# Sequential mutation of an antibody Fv against an SB domain-containing protein

## Starting design and binding site

The target is an SB domain-containing protein from Pentapetalae, and the sequence used may be only one domain of it.

Target sequence: MLSEQIGEVANAIKKMSQNQLDVAELYKEVMEIEGFDEATLAHAFDYLVDKERVAKAFIVKSVKLKKLWLEDFLNRRESGY

The binder is an antibody Fv, a heavy-chain variable domain paired with a light-chain variable domain. Residues are numbered sequentially along each chain, not by an antibody numbering scheme.

Starting design: VH: QVQLVQSGAEVKKPGSSVKVSCKASGGTRDYYDISWVRQAPGQGLEWMGWISILSGKNNYAQKFQGRVIITADESSNTAYMELNSLKSEDTAVYYCAKSYWYYDSSSGYYYFTPFDIWGQGTMVTVSS VL: DIVLTQTPLSLPVSLGDQASISCRSSQSLLRSNGNTYLHWYLQKPGQSPKLLIYKVSNRFSGVPDRFSGSGSGTDFTLKISRVEAEDLGVYFCSQLGQKRATTFGAGTKLELK

Co-folded model of the target and the binder:
């Protein structure tokens, strides 16, 4: 009874850990994107790490969709007038 | 280094359309913009509009709104400018020019570059 | 729309002269981020324009140090300390506005006397 309950808790913790944002994976996925400068990618990473749901969606995007997200991210933050 | 190569010269009649191409090659960036700028003989430079090669988002100068169509084909890294309802005053050299934008971490702002690379130009002559 | 007014429209020089070209904007080009997106291009006869100076005073790669840009707000100047034959052509100022719209000055033709 008690050992079974401990096993169930351990499995739940493992599932929670598996569903948490992996910051190292996010960093790798962002910084490996070609066609953008390093400062841009670093800034996007800082934004994404603070927005867990957005970051999780970003990680599963194709390379093309990641790039389109980055372009939109930059467009929303363009320093115009 | 990126190079922009444009399609050849064209001779057109009034009322027709022209479509000029601009192929980018030799660079590693794929998020840059192409602007179209024209120059009538003996005249200055006139900006027509821009397009993102990556997304196809664009904007046109008010003067050309309704007559110009700027498109891109990301797979061939080529932008196109189509000008409709041609008039003799549309006789000009049509240039494409490249720009992009970046985050400047020292200032905390995004910047958009000037036109650092230009195509060779395409002469379009509109005559009856 | 922002209007850029260049003076003079024609600037006759002898080789070795100092040249000065003015660009005046109808409204301030200073953005809230502290930058001014005022650029200078040179178009030599039969060639495409080439970037010379960006953001008022920064020389583009490969541009000789005899070229310098200055100014703020609405008034900008391009100077050439000693004109060489390769500097002849038409100089355009430009500005970047909202929605990435670009405006050009009418140009200044630098030519031999």
């Amino acid at each position: 009874m008690l050992s079974e309950q401990i096993g169930e808790v351990a499995n739940a913790i493992k599932k929670m850990s598996q569903n948490q944002l992996d910051v190292a994976e996010l960093y790798k996925e962002v910084m490996e994107i070609e066609g953008f400068d390093e400062a841009t990618l670093a800034h996007a990473f800082d934004y994404l790490v603070d927005k867990e749901r957005v970051a999780k969606a970003f990680i599963v995007k194709s390379v093309k969709l990641k790039k389109l997200w980055l372009e939109d991210f930059l467009n929303r933050r363009e320093s115009g007038y | 280094q990126v190079q922009l190569v444009q399609s050849g010269a064209e001779v057109k009649k009034p009322g027709s359309s022209v479509k000029v191409s601009c192929k980018a090659s030799g660079g590693t960036r794929d998020y840059y913009d192409i602007s179209w700028v024209r120059q009538a003989p003996g005249q200055g430079l006139e900006w027509m509009g821009w397009i993102s090669i990556l997304s196809g988002k664009n904007n046109y100068a008010q003067k050309f709104q309704g007559r110009v169509i700027i498109t891109a084909d990301e797979s061939s890294n080529t932008a196109y400018m189509e000008l409709n309802s041609l008039k003799s005053e549309d006789t000009a050299v049509y240039y494409c020019a490249k720009s992009y934008w970046y985050y400047d971490s020292s200032s905390g702002y995004y910047y958009f570059t000037p036109f650092d690379i230009w195509g060779q130009g395409t002469m379009v002559t509109v005559s009856s | 729309d922002i209007v850029l007014t260049q003076t003079p429209l024609s600037l006759p020089v002898s080789l070795g002269d100092q040249a000065s070209i003015s660009c005046r904007s109808s409204q301030s080009l200073l953005r809230s981020n502290g930058n001014t997106y005022l650029h200078w291009y040179l178009q030599k006869p039969g060639q495409s324009p080439k970037l010379l100076i960006y953001k008022v005073s920064n020389r583009f790669s490969g541009v000789p140090d005899r070229f310098s840009g200055s100014g703020s707000g609405t008034d900008f100047t391009l100077k050439i300390s000693r004109v060489e034959a390769e500097d002849l052509g038409v100089y355009f100022c430009s500005q970047l506005g909202q929605k990435r719209a670009t405006t050009f000055g009418a140009g200044t033709k630098l030519e031999l006397k």

The structures and binding changes described here are predictions from a computational model; none has been observed in an experiment.

In the modelled starting complex, the heavy chain covers most of the site. In CDR-H1, heavy Asp30 forms a salt bridge with target Lys67, and heavy Tyr31 lies against target Gly35 and Phe36. In CDR-H2, heavy Ser52 and Ser55 each hydrogen-bond to target Glu71, while heavy Leu54 rests on the helix carrying target Lys64, Lys67, Leu68 and Glu71. CDR-H3 supplies an aromatic group: heavy Trp101 against target Leu74 and Asn75, heavy Tyr103 against target His43, and heavy Tyr110 among target His43, Leu74 and Arg77. The light chain meets the target's C-terminal end, where light Arg31 and Gln98 contact target Tyr81 and light Arg100 hydrogen-bonds to target Asn75.

Each candidate below carries one or two mutations and is compared with the best design so far.

## 1. Heavy tyrosine 31 to asparagine

In CDR-H1, heavy tyrosine 31 to asparagine is predicted to be beneficial, and the candidate becomes the best design so far. The original Tyr31 packs against target Gly35 and Phe36; Asn31 keeps only the contact with target Phe36. The gain therefore does not come from a larger contact by this side chain. A plausible inference is that a smaller, polar residue suits this loop-facing position better than a bulky aromatic one.

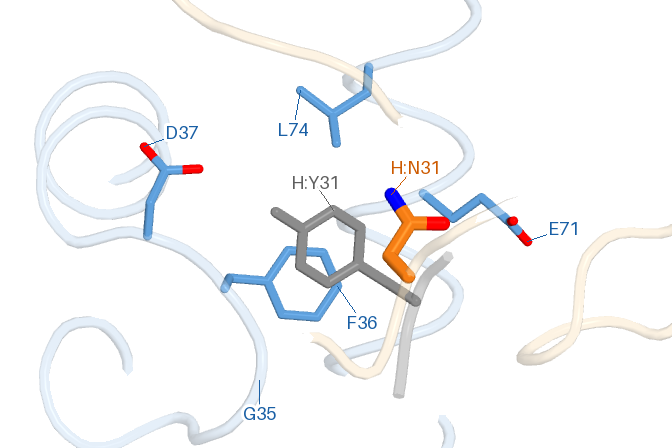
Heavy tyrosine 31 to asparagine, with the old side chain in gray, the new one in orange and target residues Gly35, Phe36, Asp37, Glu71 and Leu74 in blue. Only one of the repeated predictions is pictured each time, with dashes for its possible hydrogen bonds; only those that persist from model to model count as bonds in the text.

## 2. Light asparagine 33 to aspartate

Light asparagine 33 to aspartate, in CDR-L1, is predicted to be deleterious, so the best design so far is unchanged. Both Asn33 and Asp33 only graze target Ser79, and heavy Tyr109 even gains a contact with that same target residue. The contacts alone do not account for the loss. The mutation does add a negative charge close to a stretch of target that includes the acidic Glu78, which may be unfavorable.

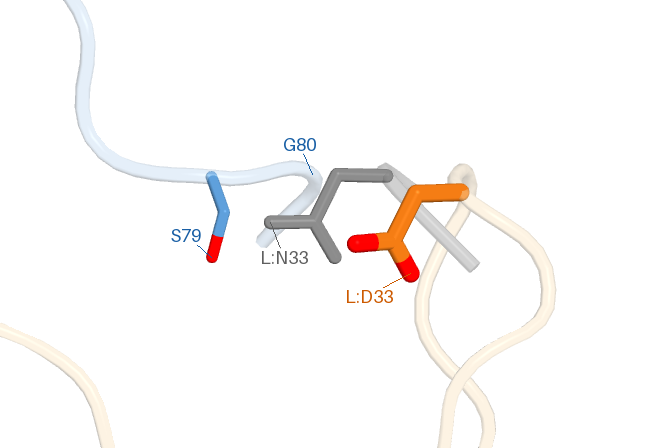
Light asparagine 33 to aspartate near target Ser79 and Gly80, with the old binder laid onto the new pose.

## 3. Light glutamine 98 to lysine

In CDR-L3, light glutamine 98 to lysine is predicted to be deleterious and is not carried forward. Gln98 packs against target Tyr81 in the best design so far, whereas Lys98 makes no lasting contact with the target. The likely cost is the lost packing on an aromatic residue, with no new partner found for the lysine's charge.

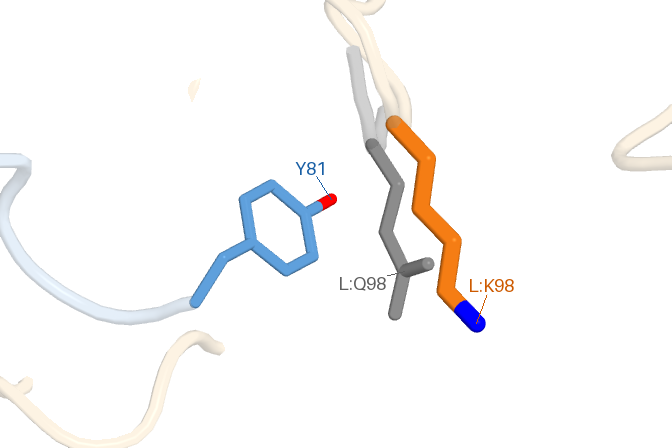
Light glutamine 98 to lysine beside target Tyr81.

## 4. Heavy asparagine 31 to isoleucine

Heavy asparagine 31 to isoleucine revisits the CDR-H1 position and is predicted to be deleterious; Asn31 stays. Ile31 touches both target Gly35 and Phe36, more than Asn31 does, and heavy Tyr109 gains a contact with target Ser79. Against this, the neighboring heavy Asp30 loses its packing on target Gly35 and a hydrogen bond between its backbone and that of Gly35. The inference is that a greasy side chain at position 31 gains local contact at the expense of how the loop sits.

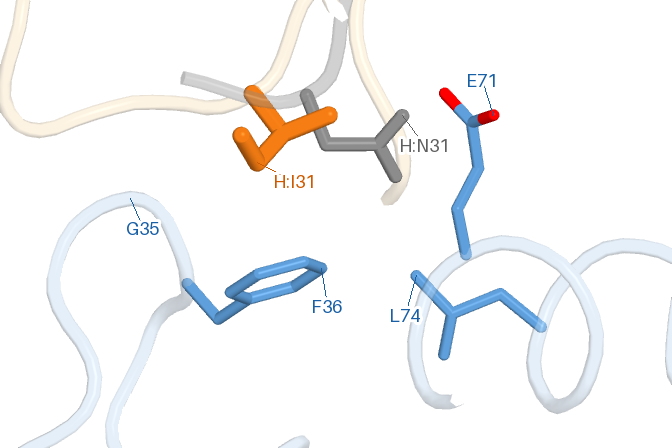
Heavy asparagine 31 to isoleucine near target Gly35, Phe36, Glu71 and Leu74.

## 5. Light asparagine 33 to aspartate with light glutamine 98 to lysine

Combining light asparagine 33 to aspartate with light glutamine 98 to lysine is predicted to be neutral, and the best design so far stands. Asp33 still only brushes target Ser79, while Lys98 now packs on target Tyr81, as Gln98 does. Heavy Tyr109 gains packing on target Ser79, and heavy Tyr110 gains a backbone-to-backbone hydrogen bond there. Each light-chain mutation alone is predicted to be harmful, so the effects do not simply add. The opposite charges of the new residues may partly offset each other.

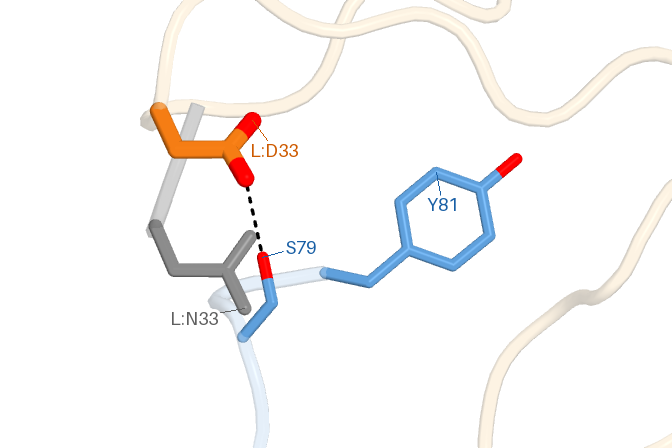
Light asparagine 33 to aspartate near target Ser79 and Tyr81.

## 6. Heavy tryptophan 101 to tyrosine with light serine 32 to histidine

Heavy tryptophan 101 to tyrosine, in CDR-H3, and light serine 32 to histidine, in CDR-L1, are together predicted to be strongly deleterious. Neither is retained. In the best design so far, Trp101 packs on target Leu74, Asn75 and Glu78 and hydrogen-bonds to Asn75; light Ser32 makes only slight contact with target Ser79 and Tyr81. The model does not place the new complex with confidence, so its replacement contacts cannot be read. The loss cannot be divided between the two mutations.

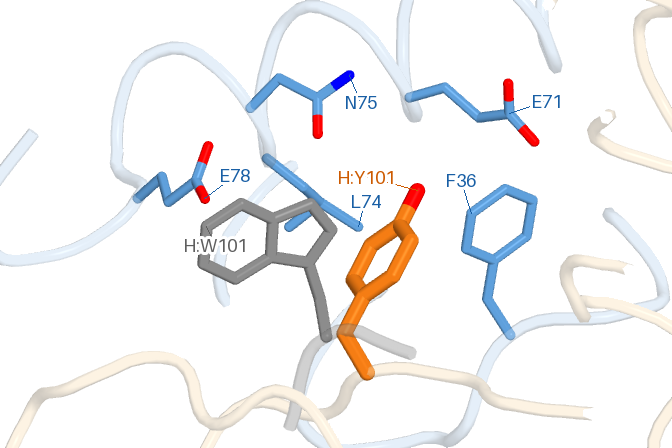
Heavy tryptophan 101 to tyrosine near target Phe36, Glu71, Leu74, Asn75 and Glu78.

## 7. Light glutamine 98 to tryptophan

Light glutamine 98 to tryptophan is predicted to be strongly deleterious, and Gln98 remains in place. That glutamine packs on target Tyr81, and an aromatic replacement might seem a natural partner for a tyrosine. Instead, the model no longer settles on a reliable arrangement of the complex. Tryptophan's much greater bulk is a likely cause, though no dependable new contacts are available to show it.

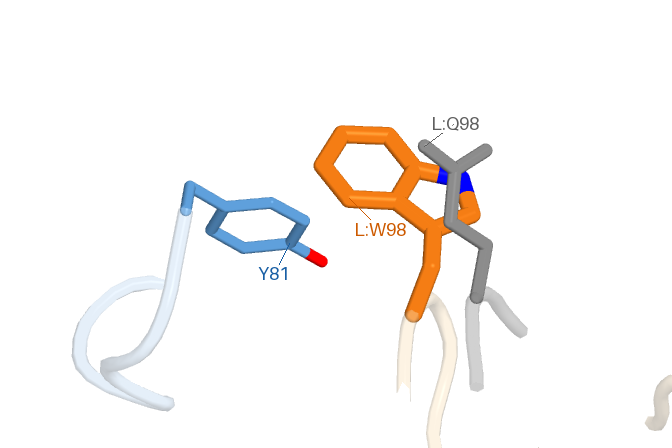
Light glutamine 98 to tryptophan beside target Tyr81.

## 8. Heavy leucine 54 to threonine

A strongly deleterious effect is predicted for heavy leucine 54 to threonine, in CDR-H2, and the candidate is set aside. Leu54 packs across target Lys64, Lys67, Leu68 and Glu71, a broad contact for one side chain. With Thr54, the binding pose becomes uncertain. Threonine is smaller and more polar, so it probably cannot supply the same hydrophobic cover over this helix.

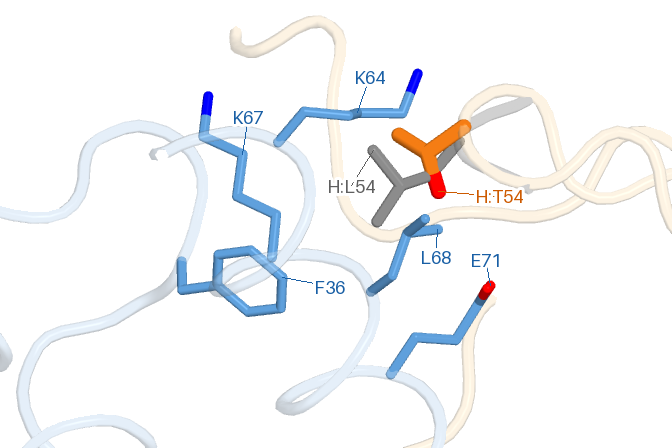
Heavy leucine 54 to threonine, with the variant laid onto the earlier design's pose and target Phe36, Lys64, Lys67, Leu68 and Glu71 drawn.

## 9. Light arginine 31 to glycine with light glutamine 98 to lysine

The pair light arginine 31 to glycine, in CDR-L1, and light glutamine 98 to lysine, in CDR-L3, is predicted to be deleterious. The best design so far keeps both original residues. Arg31 packs on target Tyr81, but Gly31 hardly reaches it, as expected for a residue without a side chain. Lys98 does pack on Tyr81 here. Since the lysine mutation is also predicted to be harmful alone, the share due to glycine is unresolved.

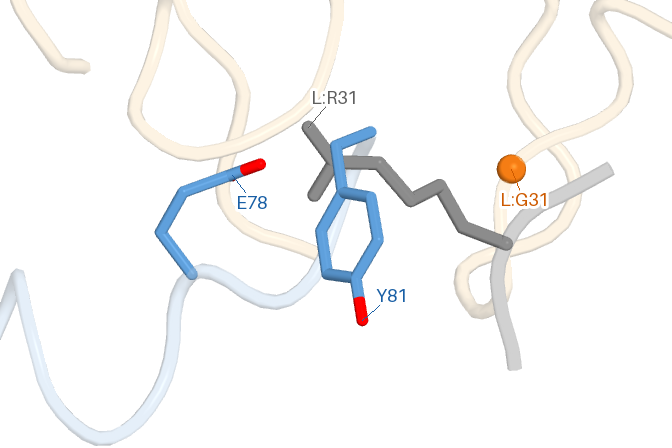
Light arginine 31 to glycine near target Glu78 and Tyr81.

## 10. Heavy tyrosine 103 to histidine

Heavy tyrosine 103 to histidine, in CDR-H3, is predicted to be strongly deleterious, leaving Tyr103 in the best design so far. Tyr103 packs on target Ala39 and His43. No trustworthy pose emerges for His103, so what it would touch remains unknown. Histidine is also aromatic but smaller and more polar, and it may fill this part of the interface less well.

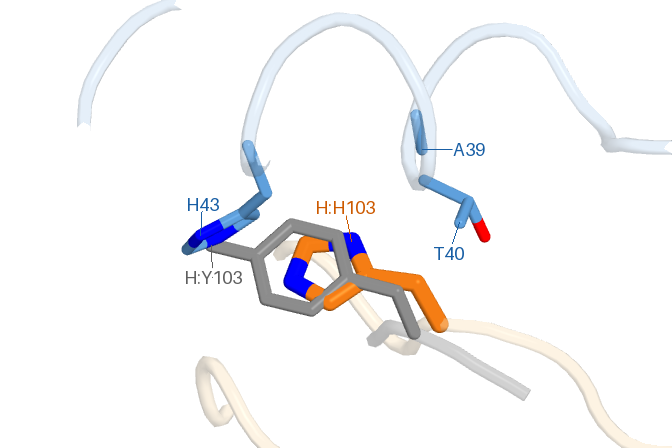
Heavy tyrosine 103 to histidine near target Ala39, Thr40 and His43.

## 11. Heavy arginine 29 to tyrosine with light serine 32 to proline

Heavy arginine 29 to tyrosine, in CDR-H1, and light serine 32 to proline, in CDR-L1, are jointly predicted to be strongly deleterious and are dropped. Arg29 forms a salt bridge with target Asp37, while Ser32 makes only marginal contact with target Ser79 and Tyr81. The pose of the double mutant is unreliable. Tyrosine lacks the positive charge needed for the salt bridge, which may contribute, but proline is an equally open suspect.

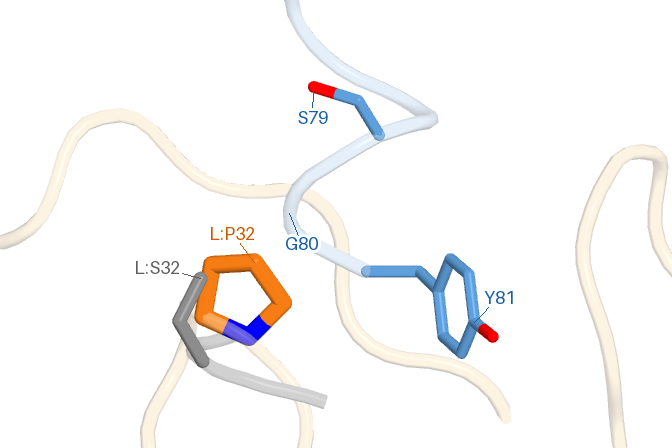
Light serine 32 to proline near target Ser79, Gly80 and Tyr81.

## 12. Heavy serine 55 to alanine

Heavy serine 55 to alanine, a small change in CDR-H2, is predicted to be strongly deleterious; the serine is kept. Ser55 hydrogen-bonds to target Glu71. Alanine is close in size but has no hydroxyl group, and the complex is no longer modelled with confidence. The simplest inference is that target Glu71 needs a polar partner here.

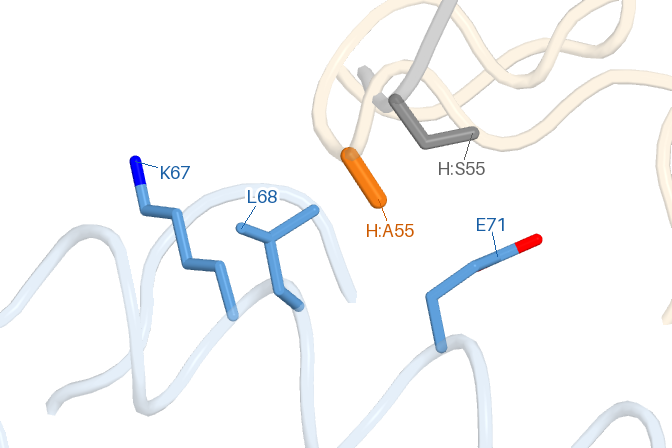
Heavy serine 55 to alanine near target Lys67, Leu68 and Glu71.

## 13. Heavy serine 52 to phenylalanine with heavy tyrosine 110 to phenylalanine

Heavy serine 52 to phenylalanine, in CDR-H2, and heavy tyrosine 110 to phenylalanine, in CDR-H3, are predicted to be strongly deleterious in combination. The best design so far is unchanged. Ser52 hydrogen-bonds to target Glu71; Tyr110 hydrogen-bonds to target His43 and packs on His43, Leu74 and Arg77. Both mutations remove a hydroxyl group, and the first also adds considerable bulk. With no reliable new pose, neither can be singled out as the cause.

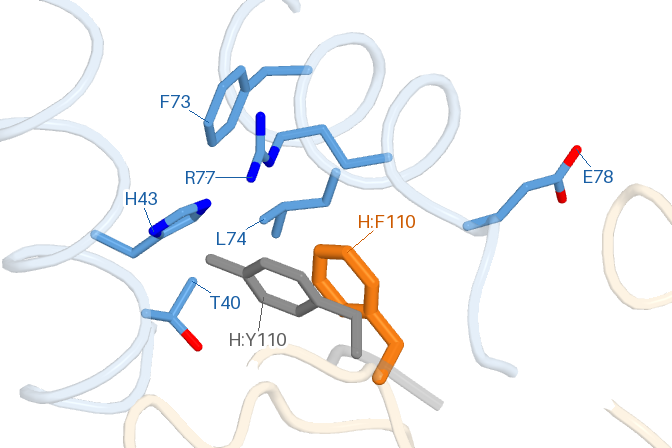
Heavy tyrosine 110 to phenylalanine near target Thr40, His43, Phe73, Leu74, Arg77 and Glu78.

## 14. Light arginine 100 to lysine

Light arginine 100 to lysine, in CDR-L3, is predicted to be neutral, so the existing arginine is retained. Arg100 hydrogen-bonds to target Asn75, and Lys100 does the same. Both side chains are long and positively charged, which probably explains why one can stand in for the other.

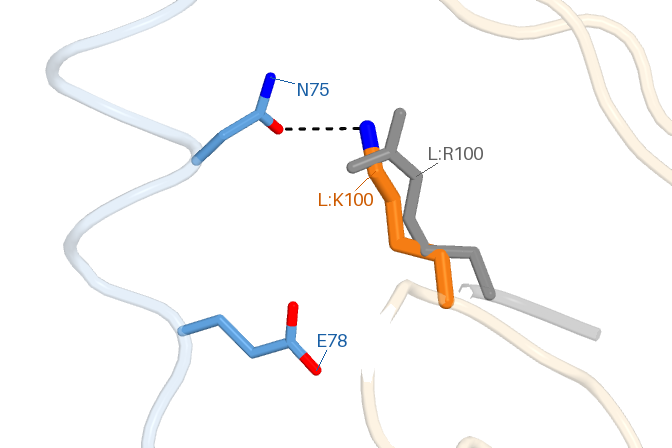
Light arginine 100 to lysine near target Asn75 and Glu78.

## 15. Heavy tryptophan 101 to proline

Heavy tryptophan 101 to proline, in CDR-H3, is predicted to be beneficial, and the candidate becomes the best design so far. Trp101 packs on target Leu74, Asn75 and Glu78 and hydrogen-bonds to Asn75. Pro101 retains only the packing on Leu74, and heavy Leu54 loses its contact with target Leu68. Elsewhere in CDR-H3, however, heavy Tyr109 gains packing on target Ser79, and the backbone of heavy Tyr110 gains hydrogen bonds to the backbones of target Arg77 and Ser79. Proline restricts backbone movement, so it may favor a loop shape that makes these contacts possible.

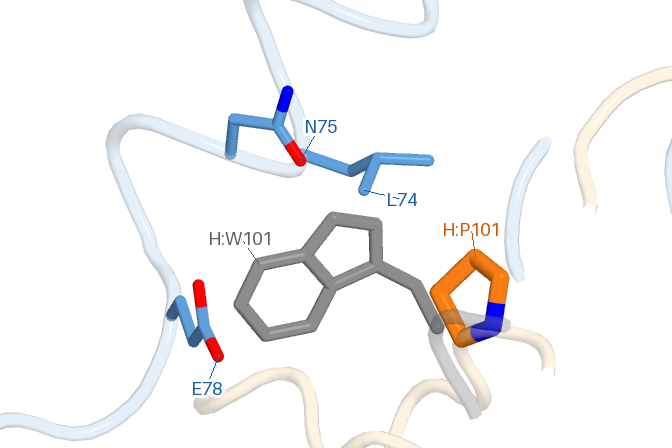
Heavy tryptophan 101 to proline near target Leu74, Asn75 and Glu78.

## 16. Heavy aspartate 33 to leucine

Heavy aspartate 33 to leucine, in CDR-H1, is predicted to be strongly deleterious, and Asp33 stays. In the starting design, this residue lies near the like-charged target Glu71, which might make it look expendable. In the best design so far, it has no lasting contact with the target. With Leu33, confidence in the pose is lost. The contacts do not explain the result; a role in supporting the binder's own loops is possible but not shown.

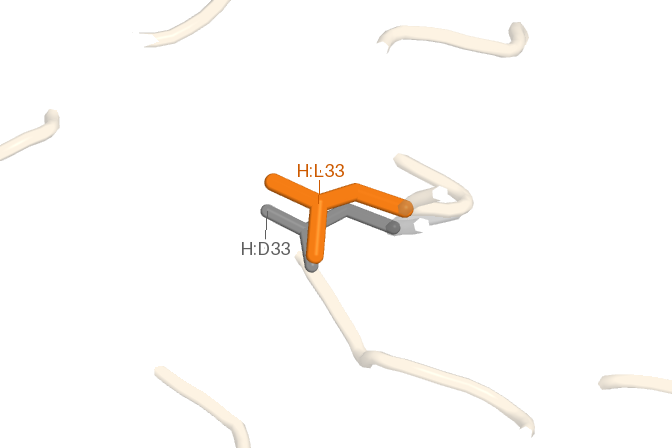
Heavy aspartate 33 to leucine, with the variant laid onto the earlier design's pose and no target residue close enough to be drawn.

## 17. Heavy tyrosine 109 to tryptophan with light glutamine 98 to lysine

Heavy tyrosine 109 to tryptophan, in CDR-H3, and light glutamine 98 to lysine, in CDR-L3, are predicted to be beneficial together. Both enter the best design so far. Tyr109 packs only on target Ser79, whereas Trp109 spans target Arg77, Glu78 and Ser79. Lys98, by contrast, makes just a faint contact with target Tyr81, where Gln98 packs. The larger aromatic surface of tryptophan is the more visible source of improvement, but the pair is not separated, so the credit remains shared.

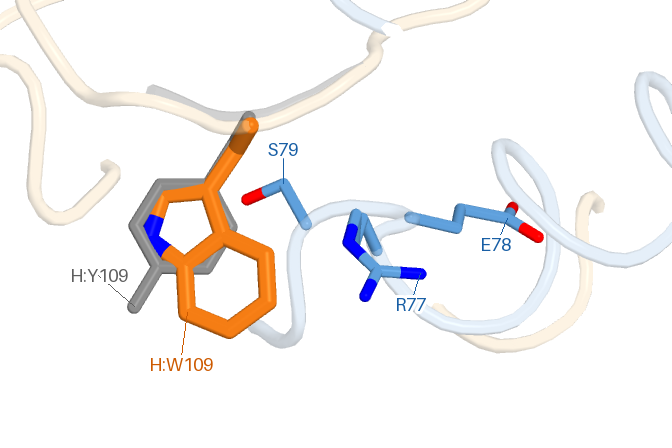
Heavy tyrosine 109 to tryptophan near target Arg77, Glu78 and Ser79.

## 18. Heavy asparagine 31 to tyrosine with heavy tryptophan 109 to tyrosine

Heavy asparagine 31 to tyrosine and heavy tryptophan 109 to tyrosine, which restore the starting residues at both positions, are together predicted to be strongly deleterious. The best design so far keeps Asn31 and Trp109. Tyr31 packs on target Phe36, Glu71 and Leu74 and hydrogen-bonds to target Asn75, and heavy Leu54 gains contacts with target Lys64 and Leu68. Yet Tyr109 reaches only target Ser79, heavy Arg29 loses its salt bridge with target Asp37, heavy Asp30 loses its backbone hydrogen bond to target Gly35, and Leu54 leaves target Phe36. New contacts at position 31 evidently do not compensate in the model, though the two mutations' shares are unknown.

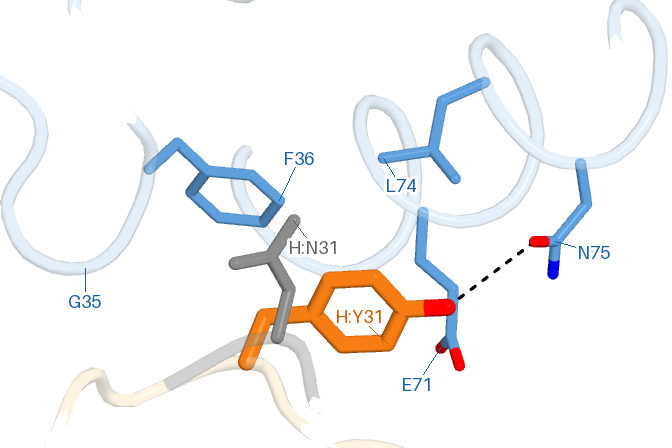
Heavy asparagine 31 to tyrosine near target Gly35, Phe36, Glu71, Leu74 and Asn75.

## Final design

The best design overall is the candidate from section 17. It carries heavy Asn31, Pro101 and Trp109 and light Lys98, and is predicted to bind far better than the starting design.

Final design: VH: QVQLVQSGAEVKKPGSSVKVSCKASGGTRDNYDISWVRQAPGQGLEWMGWISILSGKNNYAQKFQGRVIITADESSNTAYMELNSLKSEDTAVYYCAKSYPYYDSSSGWYYFTPFDIWGQGTMVTVSS VL: DIVLTQTPLSLPVSLGDQASISCRSSQSLLRSNGNTYLHWYLQKPGQSPKLLIYKVSNRFSGVPDRFSGSGSGTDFTLKISRVEAEDLGVYFCSQLGKKRATTFGAGTKLELK

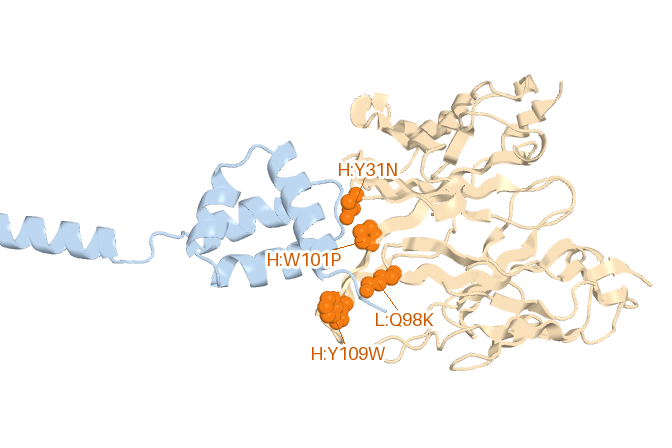
The whole final complex, with the target in pale blue, the binder in pale orange and the side chains that differ from the starting design as orange spheres.

## What this target wants from a binder

The predictions favor a heavy chain that combines polar and charged contacts with well-placed hydrophobic cover. Around the target loop containing Gly35, Phe36 and Asp37, they favor a small polar residue at heavy position 31: asparagine outperforms both tyrosine and isoleucine, although the later return to tyrosine comes with a second mutation. Extra contact with target Phe36 is not a sufficient goal. Heavy Arg29 is worth keeping for its salt bridge with target Asp37, but its importance is not isolated.

On the helix carrying target Lys64, Lys67 and Glu71, heavy position 54 calls for a hydrophobic side chain such as leucine, and position 55 for a hydroxyl group facing Glu71. Serine 52 also hydrogen-bonds to Glu71, though it is tested only alongside another mutation. Heavy Asp33 is best left alone, even without an explanatory contact.

In CDR-H3, the predictions favor tyrosine at position 103, near target His43, and proline over tryptophan at position 101. They also support a broad aromatic residue at position 109, across target Arg77, Glu78 and Ser79, with the reservation that tryptophan is never tested there alone. Heavy Tyr110 contacts target His43, Leu74 and Arg77 and is a sensible residue to preserve, but its hydroxyl group is not tested separately.

On the light chain, a long, positively charged side chain suits position 100, beside target Asn75 and Glu78. Position 98, near target Tyr81, does not tolerate tryptophan in the model, and lysine there depends on its companions: harmful alone, but part of the final improvement. A negative charge at light position 33 is best avoided on its own. The broader lesson is to judge a mutation by how the whole interface settles, not by how many contacts the new side chain makes.